The target is a putative secreted protein from Longispora fulva.

Target sequence: MAVSPEQTVEVVLPERGGTGYRWELEPLPAGVKLVSDRVEPGALPGAPGHRVFTLCASLTADSHVRARLRRSWEPVELTADRFSIRLVR

Starting antibody Fv, numbered sequentially along each chain: VH: EVQLVESGGGLVQPGGSLRLSCVASGLNIDDYRFSWVRQAPGKGLEWVSAIIGVIDYPYYSDSVKGRFTISRDSSMNTLYLQMDSLRVEDTAVYFCARHGPFDEDSDGGSGNYFDYWGQGTLVTVSS VL: QSVVTQPPSVSAAPGQKVTISCSGGSFNIGSFAVSWYQQLPGTAPKLLIYDDNKRASGIPDRFSGSKSGTSATLDITGLQTGDEADYYCGTWDLSRQANVFGGGTKLTVL

Predicted starting complex, target first:
Amino acid sequence: MAVSPEQTVEVVLPERGGTGYRWELEPLPAGVKLVSDRVEPGALPGAPGHRVFTLCASLTADSHVRARLRRSWEPVELTADRFSIRLVR
Amino acid sequence: EVQLVESGGGLVQPGGSLRLSCVASGLNIDDYRFSWVRQAPGKGLEWVSAIIGVIDYPYYSDSVKGRFTISRDSSMNTLYLQMDSLRVEDTAVYFCARHGPFDEDSDGGSGNYFDYWGQGTLVTVSS
Amino acid sequence: QSVVTQPPSVSAAPGQKVTISCSGGSFNIGSFAVSWYQQLPGTAPKLLIYDDNKRASGIPDRFSGSKSGTSATLDITGLQTGDEADYYCGTWDLSRQANVFGGGTKLTVL
Repeated sequence: MAVSPEQTVEVVLPERGGTGYRWELEPLPAGVKLVSDRVEPGALPGAPGHRVFTLCASLTADSHVRARLRRSWEPVELTADRFSIRLVR
Repeated sequence: EVQLVESGGGLVQPGGSLRLSCVASGLNIDDYRFSWVRQAPGKGLEWVSAIIGVIDYPYYSDSVKGRFTISRDSSMNTLYLQMDSLRVEDTAVYFCARHGPFDEDSDGGSGNYFDYWGQGTLVTVSS
Repeated sequence: QSVVTQPPSVSAAPGQKVTISCSGGSFNIGSFAVSWYQQLPGTAPKLLIYDDNKRASGIPDRFSGSKSGTSATLDITGLQTGDEADYYCGTWDLSRQANVFGGGTKLTVL
């Protein structure tokens, strides 16, 4: 994904509020900033929704932004899903 | 031993309905993401739909949204694809496939690759 | 018109090397890992390569994958007649929010 300092990237990830599973960003690489982190719930309680991470970047090298789907009270080893996107200058 | 076995294919008229099944063994379907992938005769692979088992989250390709419904029955360890408003262009072999786990050595894997496949079930939509 | 483009066919003699390309864009191959599948005639696809360059369990090292920019490559060395099959690349596409496959490449071993 090519990025510039004036551009944002939206990462839309599947999330369902009643499950306890949430997407968490791993530590961001140098030059990448989290602009916003919002939840878009489904039309009804417990229905499929999304988590949206908005990022911007000023990169000196190609970088990866990573996220994991887990329950906050469980060990990280019980991560149920992962996401990675490559950002390029 | 992981196995995925599809069934429920057949001949159906345009506008008709059909339900496909994928029975899994050697794993718990709630722990994985699964997809349906289809292949029209003489054509390539086309992703159709997926479900994230742990959160029971279905999602679809644009070509089938509103017509197809993916679901699961945890007690039967079975995935389903309900196909409604069928069209001639839906004619294909339908495969059930598991999304592979993340490799701990992975530098950037998304888990969007398919490591186990069933043998497929043929759906023919014809007048 | 596949989102991701593969040559429709390639051929080589037994023992030779063949290279199959998979060309995409920044919203797919440029951002996400690529996987490769072999489909022997009349059978289901089988995973060869995941995460751009990692071999699936049981896949011999004469199969290898690589990626540069928005292009991915499957190399097959020491060709055998049993390698005659259709080959597909696959990845995620951010803009479509969908898994996508290349159109497939038929490998003929002459």

All structures and binding effects described here are computed, and none has been measured.

## Variant 1

Heavy Tyr57→Ser, heavy Phe102→Met and light Ser26→Glu are applied to the starting design, the first template. Tyr57, in CDR-H2, lies against target Pro14, Glu15 and Pro48 and hydrogen-bonds to His50 and the Gly49 backbone. Phe102, in CDR-H3, rests on target Asp81 and Arg82, while Ser26 grazes target Met1 and Ala2.

The variant is predicted to bind far worse and is dropped. It has no reliable pose, so new contacts cannot be read. Losing both aromatic rings plausibly removes too much buried surface.

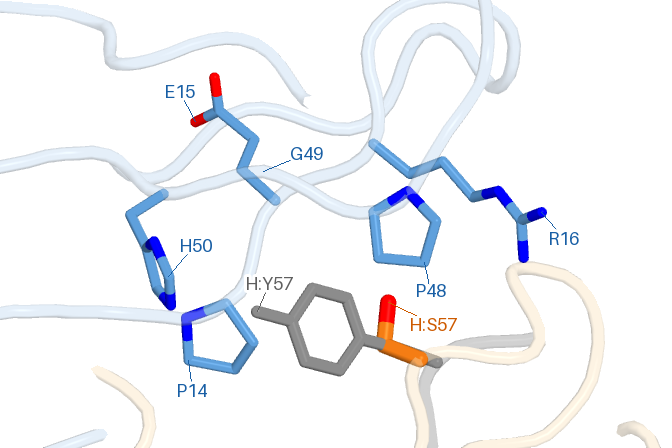
Heavy Tyr57→Ser overlaid on the template pose near target Pro14, Pro48 and His50, with the old side chain gray, the new one orange and target residues blue. The close-ups each come from a single predicted structure, whose polar contacts are dashed; the text follows the consensus of the predictions, so the two can differ.

## Variant 2

Heavy Ile55→Asn and Asp56→Trp alter neighbors in CDR-H2. Ile55 sits against target Thr19 and Tyr21. Asp56 holds target Arg16 through a salt bridge and a backbone hydrogen bond.

By the model, binding becomes much less likely, and the template stays. No placement is trustworthy. A polar amide may suit the Tyr21 ring poorly, and tryptophan cannot replace the charge pairing.

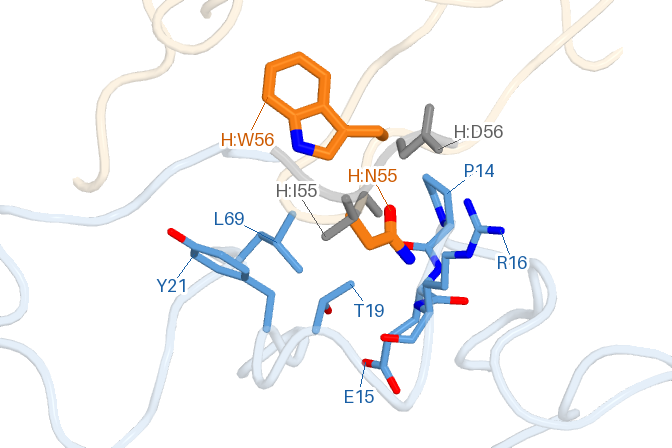
Heavy Ile55→Asn and Asp56→Trp overlaid on the template pose near target Arg16, Thr19 and Tyr21.

## Variant 3

Heavy Ile55→Val shortens the side chain on target Thr19 and Tyr21. Heavy Tyr57→Trp enlarges the ring beside target Pro14, Glu15 and Pro48.

This pair is predicted to impair binding and is not kept. Val55 touches target Tyr21 and Leu69. Trp57 reaches target Pro14, Glu15, Arg16, Tyr21 and Leu69, but lacks the tyrosine's hydrogen bonds to Gly49 and His50. Heavy Asp56 also loses its backbone bond to target Arg16. The loop appears to reseat itself, trading polar contacts for bulk.

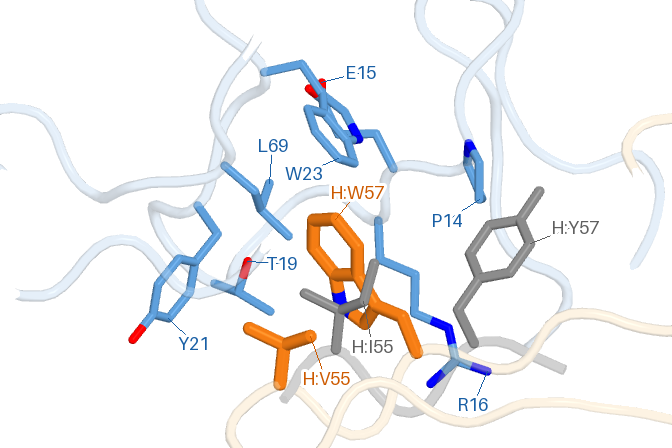
Heavy Tyr57→Trp and Ile55→Val with target Pro14, Arg16, Tyr21 and Leu69.

## Variant 4

Heavy Ile55→Thr puts a hydroxyl where isoleucine meets target Thr19 and Tyr21. Heavy Asp56→Gly removes the carboxylate paired with target Arg16.

A much weaker binder is expected, so the template is unchanged. The model cannot place it with confidence. As in variant 2, nonpolar contact and a salt bridge are given up together, and either loss could be responsible.

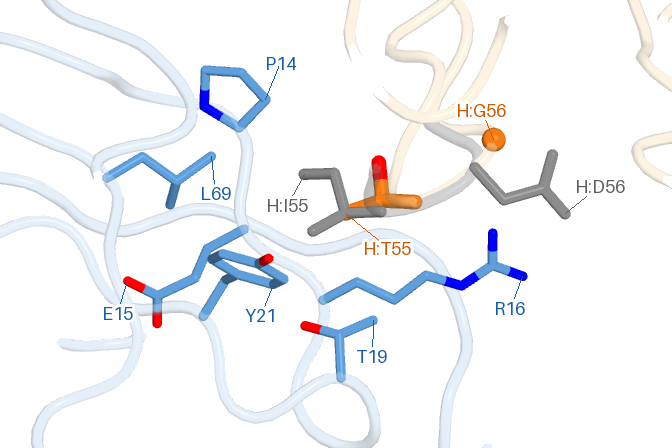
Heavy Ile55→Thr and Asp56→Gly overlaid on the template pose near target Arg16, Thr19 and Tyr21.

## Variant 5

Heavy Phe102→Leu and Asp107→Tyr both fall in CDR-H3. Phe102 contacts target Asp81 and Arg82, and Asp107 makes a salt bridge and a backbone hydrogen bond with target Arg66.

Predicted binding is far worse, and both replacements are discarded. The pose shifts, leaving Leu102 and Tyr107 only brushing target Arg82. Without its flat ring and this negative charge, the loop probably has too little to anchor it.

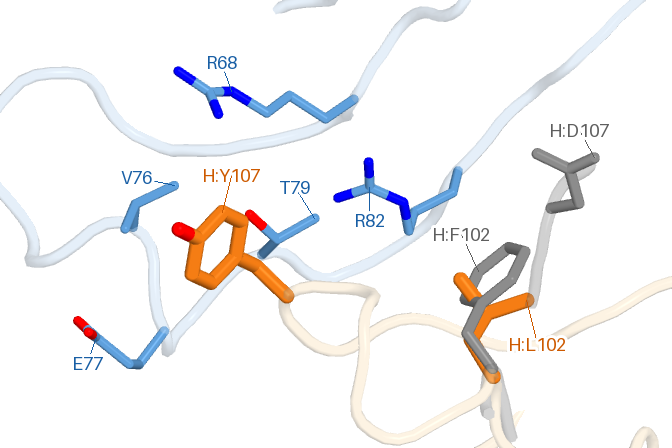
Heavy Asp107→Tyr and Phe102→Leu, with the template overlaid on the new pose near target Arg68, Glu77 and Arg82.

## Variant 6

Heavy Gly109→Asp changes a CDR-H3 position with no lasting target contact. Light Ser31→Ala changes a CDR-L1 residue that touches target Met1 and Ile85, hydrogen-bonds to the Met1 backbone and pairs backbone to backbone with Arg86.

The combination is predicted to improve binding and becomes the template. Ala31 keeps all but the hydrogen bond to Met1, and Asp109 lies against target Phe83. Nearby, heavy Glu104 gains a salt bridge to target Arg68, while heavy Asp103 and Asp107 gain backbone hydrogen bonds to target Arg82 and Ser84, respectively. An added acid may help settle CDR-H3 on this arginine-rich face, although neither replacement is tested alone.

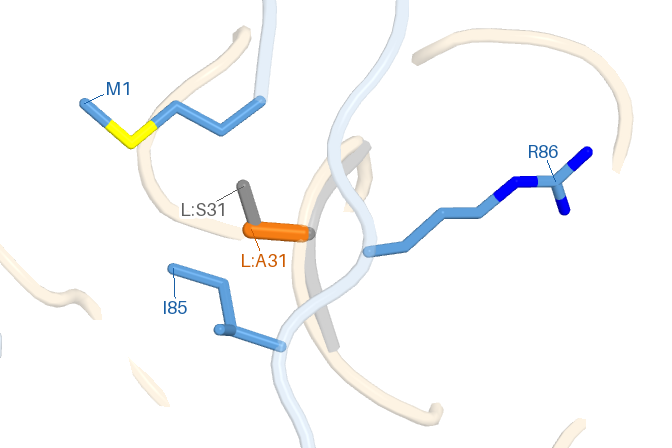
Light Ser31→Ala with target Met1, Ile85 and Arg86.

## Variant 7

Heavy Asp107→Asn neutralizes the residue that forms a salt bridge with target Arg66 and a backbone hydrogen bond with Ser84. Light Gln97→Val alters a CDR-L3 residue that skims target Val12.

This variant is expected to be a far weaker binder and is set aside. No dependable pose emerges. Asparagine nearly matches aspartate in shape, so lost charge is a reasonable suspect, consistent with variant 5.

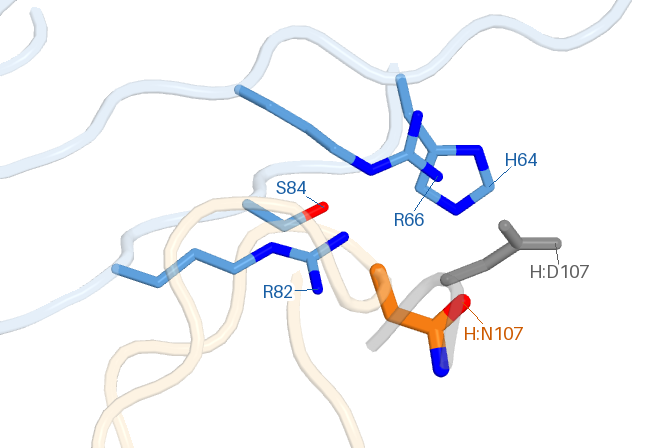
Heavy Asp107→Asn overlaid on the template pose near target Arg66, Arg82 and Ser84.

## Variant 8

Heavy Asp103→Asn changes a residue with a backbone hydrogen bond to target Arg82. Light Phe32→Tyr adds a hydroxyl to the ring lying on target Phe83 and Ile85.

Though chemically modest, the pair is predicted to impair binding severely and is not carried forward. The pose is too uncertain to interpret. The hydroxyl may be unwelcome on a nonpolar patch, or CDR-H3 may again miss a negative charge.

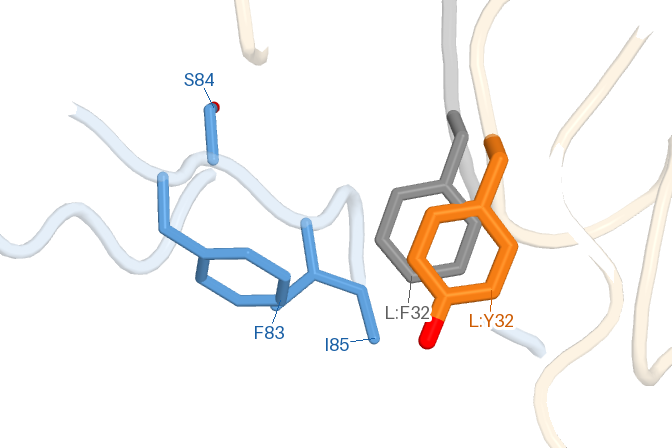
Light Phe32→Tyr with target Phe83, Ser84 and Ile85.

## Variant 9

Heavy Asp31→Gly removes a CDR-H1 side chain with no stable target contact. Light Leu94→Tyr replaces a CDR-L3 residue touching target Met1.

The model makes this variant more likely to bind, and it takes over as the template. Gly31 remains out of contact. Tyr94 still touches Met1 and adds a hydrogen bond to the target Glu10 backbone. Backbone pairings also appear between heavy Ser110 and target Arg82, and between light Ser26 and target Met1. Tyrosine plausibly helps by combining a nonpolar ring with a far-reaching hydroxyl, though Gly31 could contribute indirectly.

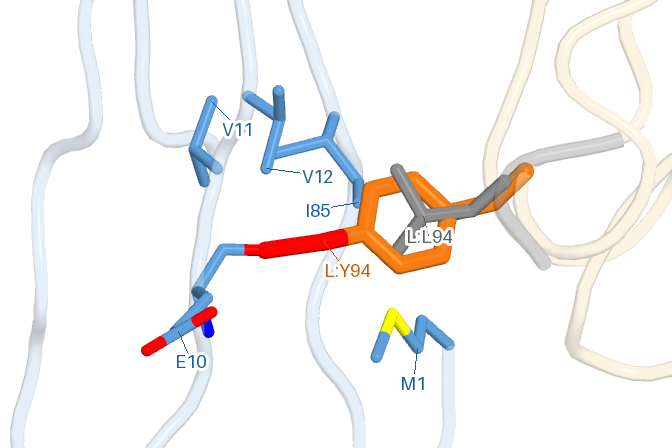
Light Leu94→Tyr with target Met1, Glu10 and Val12.

## Variant 10

The replacements are heavy Tyr32→Leu and Arg33→Lys in CDR-H1, and heavy Gly53→Val in CDR-H2. Only Arg33 engages the target steadily, through a salt bridge to Asp81.

The result is predicted to bind better and is adopted as the template. Lys33 keeps the salt bridge and also lies against Asp81, while Leu32 and Val53 make no steady contact. Heavy Ile55 gains contact with target Pro14 and Arg16, including a backbone hydrogen bond to Arg16, although heavy Asp56 loses its salt bridge there. The replacements may reshape CDR-H2 favorably, but their shares cannot be separated.

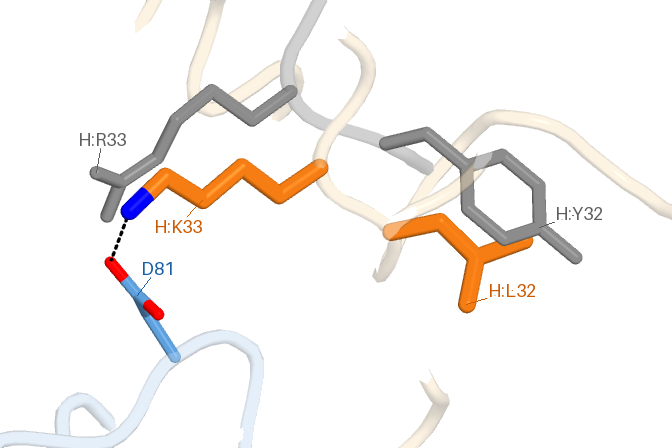
Heavy Arg33→Lys and Tyr32→Leu with target Asp81.

## Variant 11

Heavy Phe102→Tyr modifies a ring now nestled among target Arg68, Val76, Glu77, Thr79 and Arg82. Light Ala31→Ser restores the original residue beside target Met1 and Arg86.

Predicted binding is essentially unchanged, and the template is retained. Tyr102 hydrogen-bonds to Arg68 but leaves Arg82. Ser31 regains its bond to the Met1 backbone while losing close packing there. Both look like even trades. Position 102 seems to accept either ring, whereas the methionine and leucine variants fared poorly.

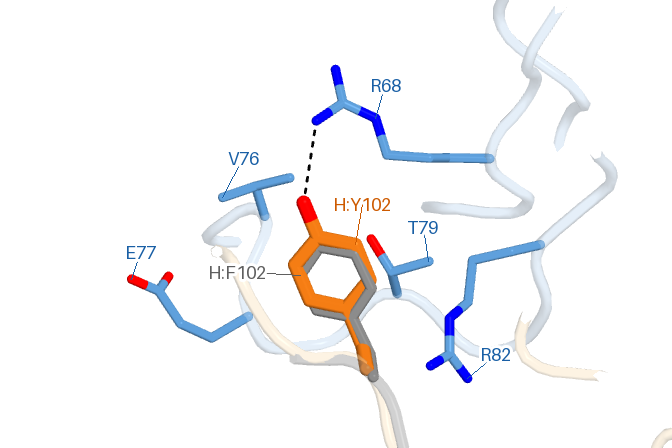
Heavy Phe102→Tyr with target Arg68, Val76, Glu77, Thr79 and Arg82.

## Variant 12

Heavy Gly100→Arg and Gly108→Arg add positive charge to CDR-H3. Gly100 makes a backbone hydrogen bond to target Arg82, and Gly108 only grazes target Arg66.

The variant is expected to bind about as well as the template, which stays. Arg100 preserves the backbone bond. Arg108 rests on Arg66 and makes backbone hydrogen bonds to it and to target Ser84. Each new arginine sits near a target arginine, so repulsion may cancel the added contact.

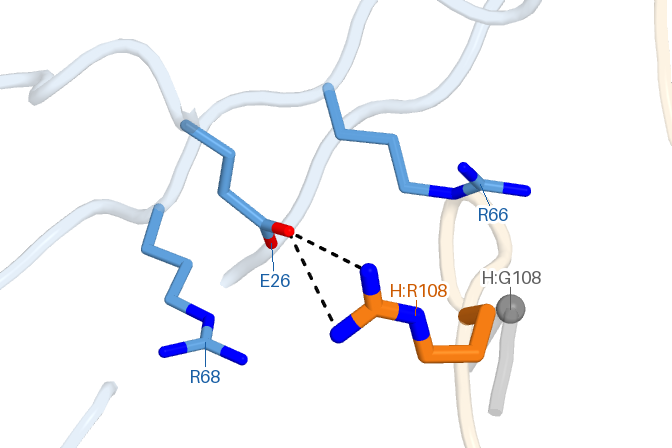
Heavy Gly108→Arg with target Glu26, Arg66 and Arg68.

## Variant 13

This variant combines heavy Ile55→Phe, heavy Gly111→Val and light Gly30→Asp. Ile55 now fits among target Pro14, Arg16, Thr19, Tyr21 and Leu69. Gly111 lightly touches target Arg82, and Gly30 makes a backbone hydrogen bond to target Arg86.

It is much less likely to bind, by the model, and is dropped. Asp30 adds a salt bridge to Arg86, but Phe55 loses Pro14 and Arg16. Val111 only skims target Asp81 and Arg82, while heavy Gly100 and Pro101 lose their backbone bonds to Arg82. Extra bulk may unseat both heavy loops, outweighing the new charge pair.

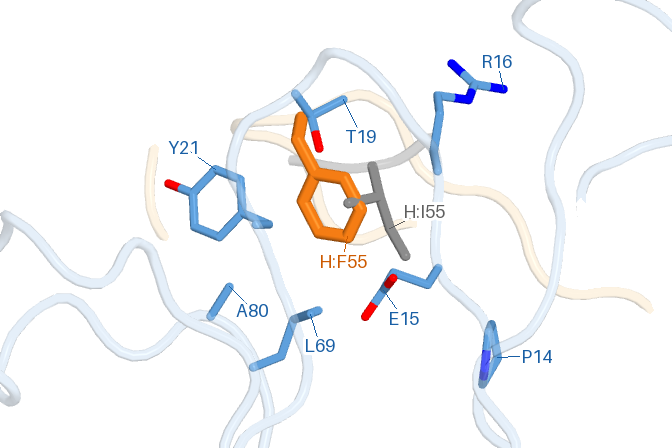
Heavy Ile55→Phe with target Pro14, Arg16, Thr19, Tyr21 and Leu69.

## Variant 14

Heavy Asp109→Gly and light Tyr94→Leu restore starting residues. Asp109 now forms a salt bridge with target Arg82. Tyr94 touches target Met1 and hydrogen-bonds to the Glu10 backbone.

The reversal is predicted to impair binding, so the template keeps both residues. Gly109 offers Arg82 only a backbone hydrogen bond, and Leu94 touches only Met1. Heavy Ile55 also loses contact with target Pro14, Arg16 and Leu69. Together with variants 6 and 9, this suggests that at least one of the removed polar interactions matters.

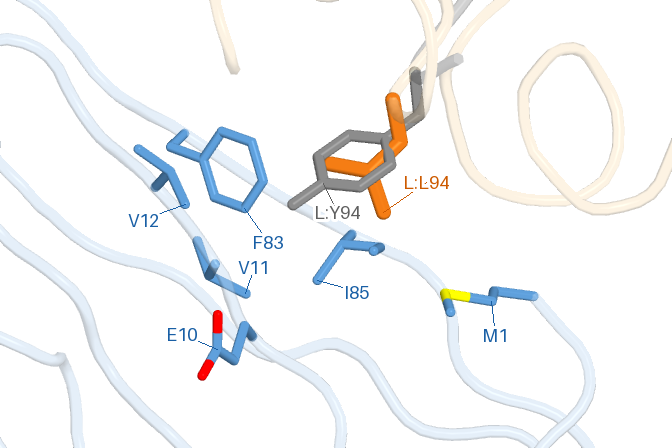
Light Tyr94→Leu with target Met1, Glu10 and Val12.

## Variant 15

Heavy Ile52→Leu changes a residue in marginal contact with target Pro14, Leu69 and Asp81. Heavy Ser110→Asp changes one at the fringe of target Arg82.

The model predicts no real difference in binding, and neither replacement is kept. Leu52 meets Asp81, and Asp110 lies against target Arg82 and Phe83 without a salt bridge. Heavy Gly100 and Pro101 lose their backbone bonds to Arg82, so gains and losses probably balance.

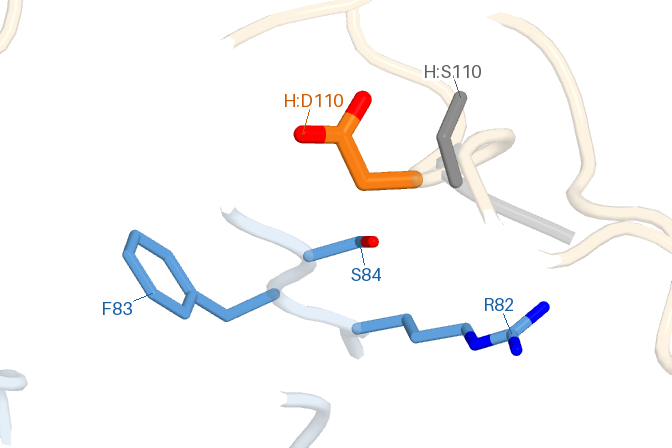
Heavy Ser110→Asp with target Arg82, Phe83 and Ser84.

## What the predictions favor

The best design is variant 10, which has a confidently modelled interface and is predicted to bind far better than the start. It carries heavy Asp31→Gly, Tyr32→Leu, Arg33→Lys, Gly53→Val and Gly109→Asp, with light Ser31→Ala and Leu94→Tyr.

Final sequence: VH: EVQLVESGGGLVQPGGSLRLSCVASGLNIDGLKFSWVRQAPGKGLEWVSAIIVVIDYPYYSDSVKGRFTISRDSSMNTLYLQMDSLRVEDTAVYFCARHGPFDEDSDGDSGNYFDYWGQGTLVTVSS VL: QSVVTQPPSVSAAPGQKVTISCSGGSFNIGAFAVSWYQQLPGTAPKLLIYDDNKRASGIPDRFSGSKSGTSATLDITGLQTGDEADYYCGTWDYSRQANVFGGGTKLTVL

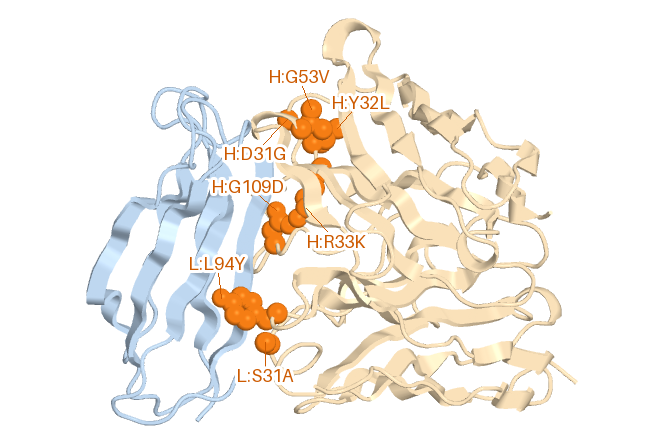
The final complex, with the target pale blue, the binder pale orange and side chains that differ from the start as orange spheres.

Since replacements always came in groups, each preference is an inference. In CDR-H2, the predictions favor isoleucine at heavy 55 against target Pro14, Arg16, Tyr21 and Leu69, with Asp56 and Tyr57 retained beside it. Heavy 33 suits a positive side chain facing target Asp81. In CDR-H3, they favor an aromatic ring at heavy 102 and aspartate at 109 opposite target Arg82. Aspartates at heavy 103 and 107 also seem worth keeping, although neither is a steady contact in the final model.

On the light chain, they favor phenylalanine at 32 on target Phe83 and Ile85, and tyrosine at 94 reaching target Met1 and Glu10. Light 31 accepts alanine or serine, with its backbone paired to target Arg86.

The changes to avoid are resizing heavy 55 or making it polar, giving up the rings at heavy 57 and 102, and removing the CDR-H3 aspartates. Extra contacts or charges bring no predicted gain in the variants where the CDR-H3 backbone loses its hold on target Arg82.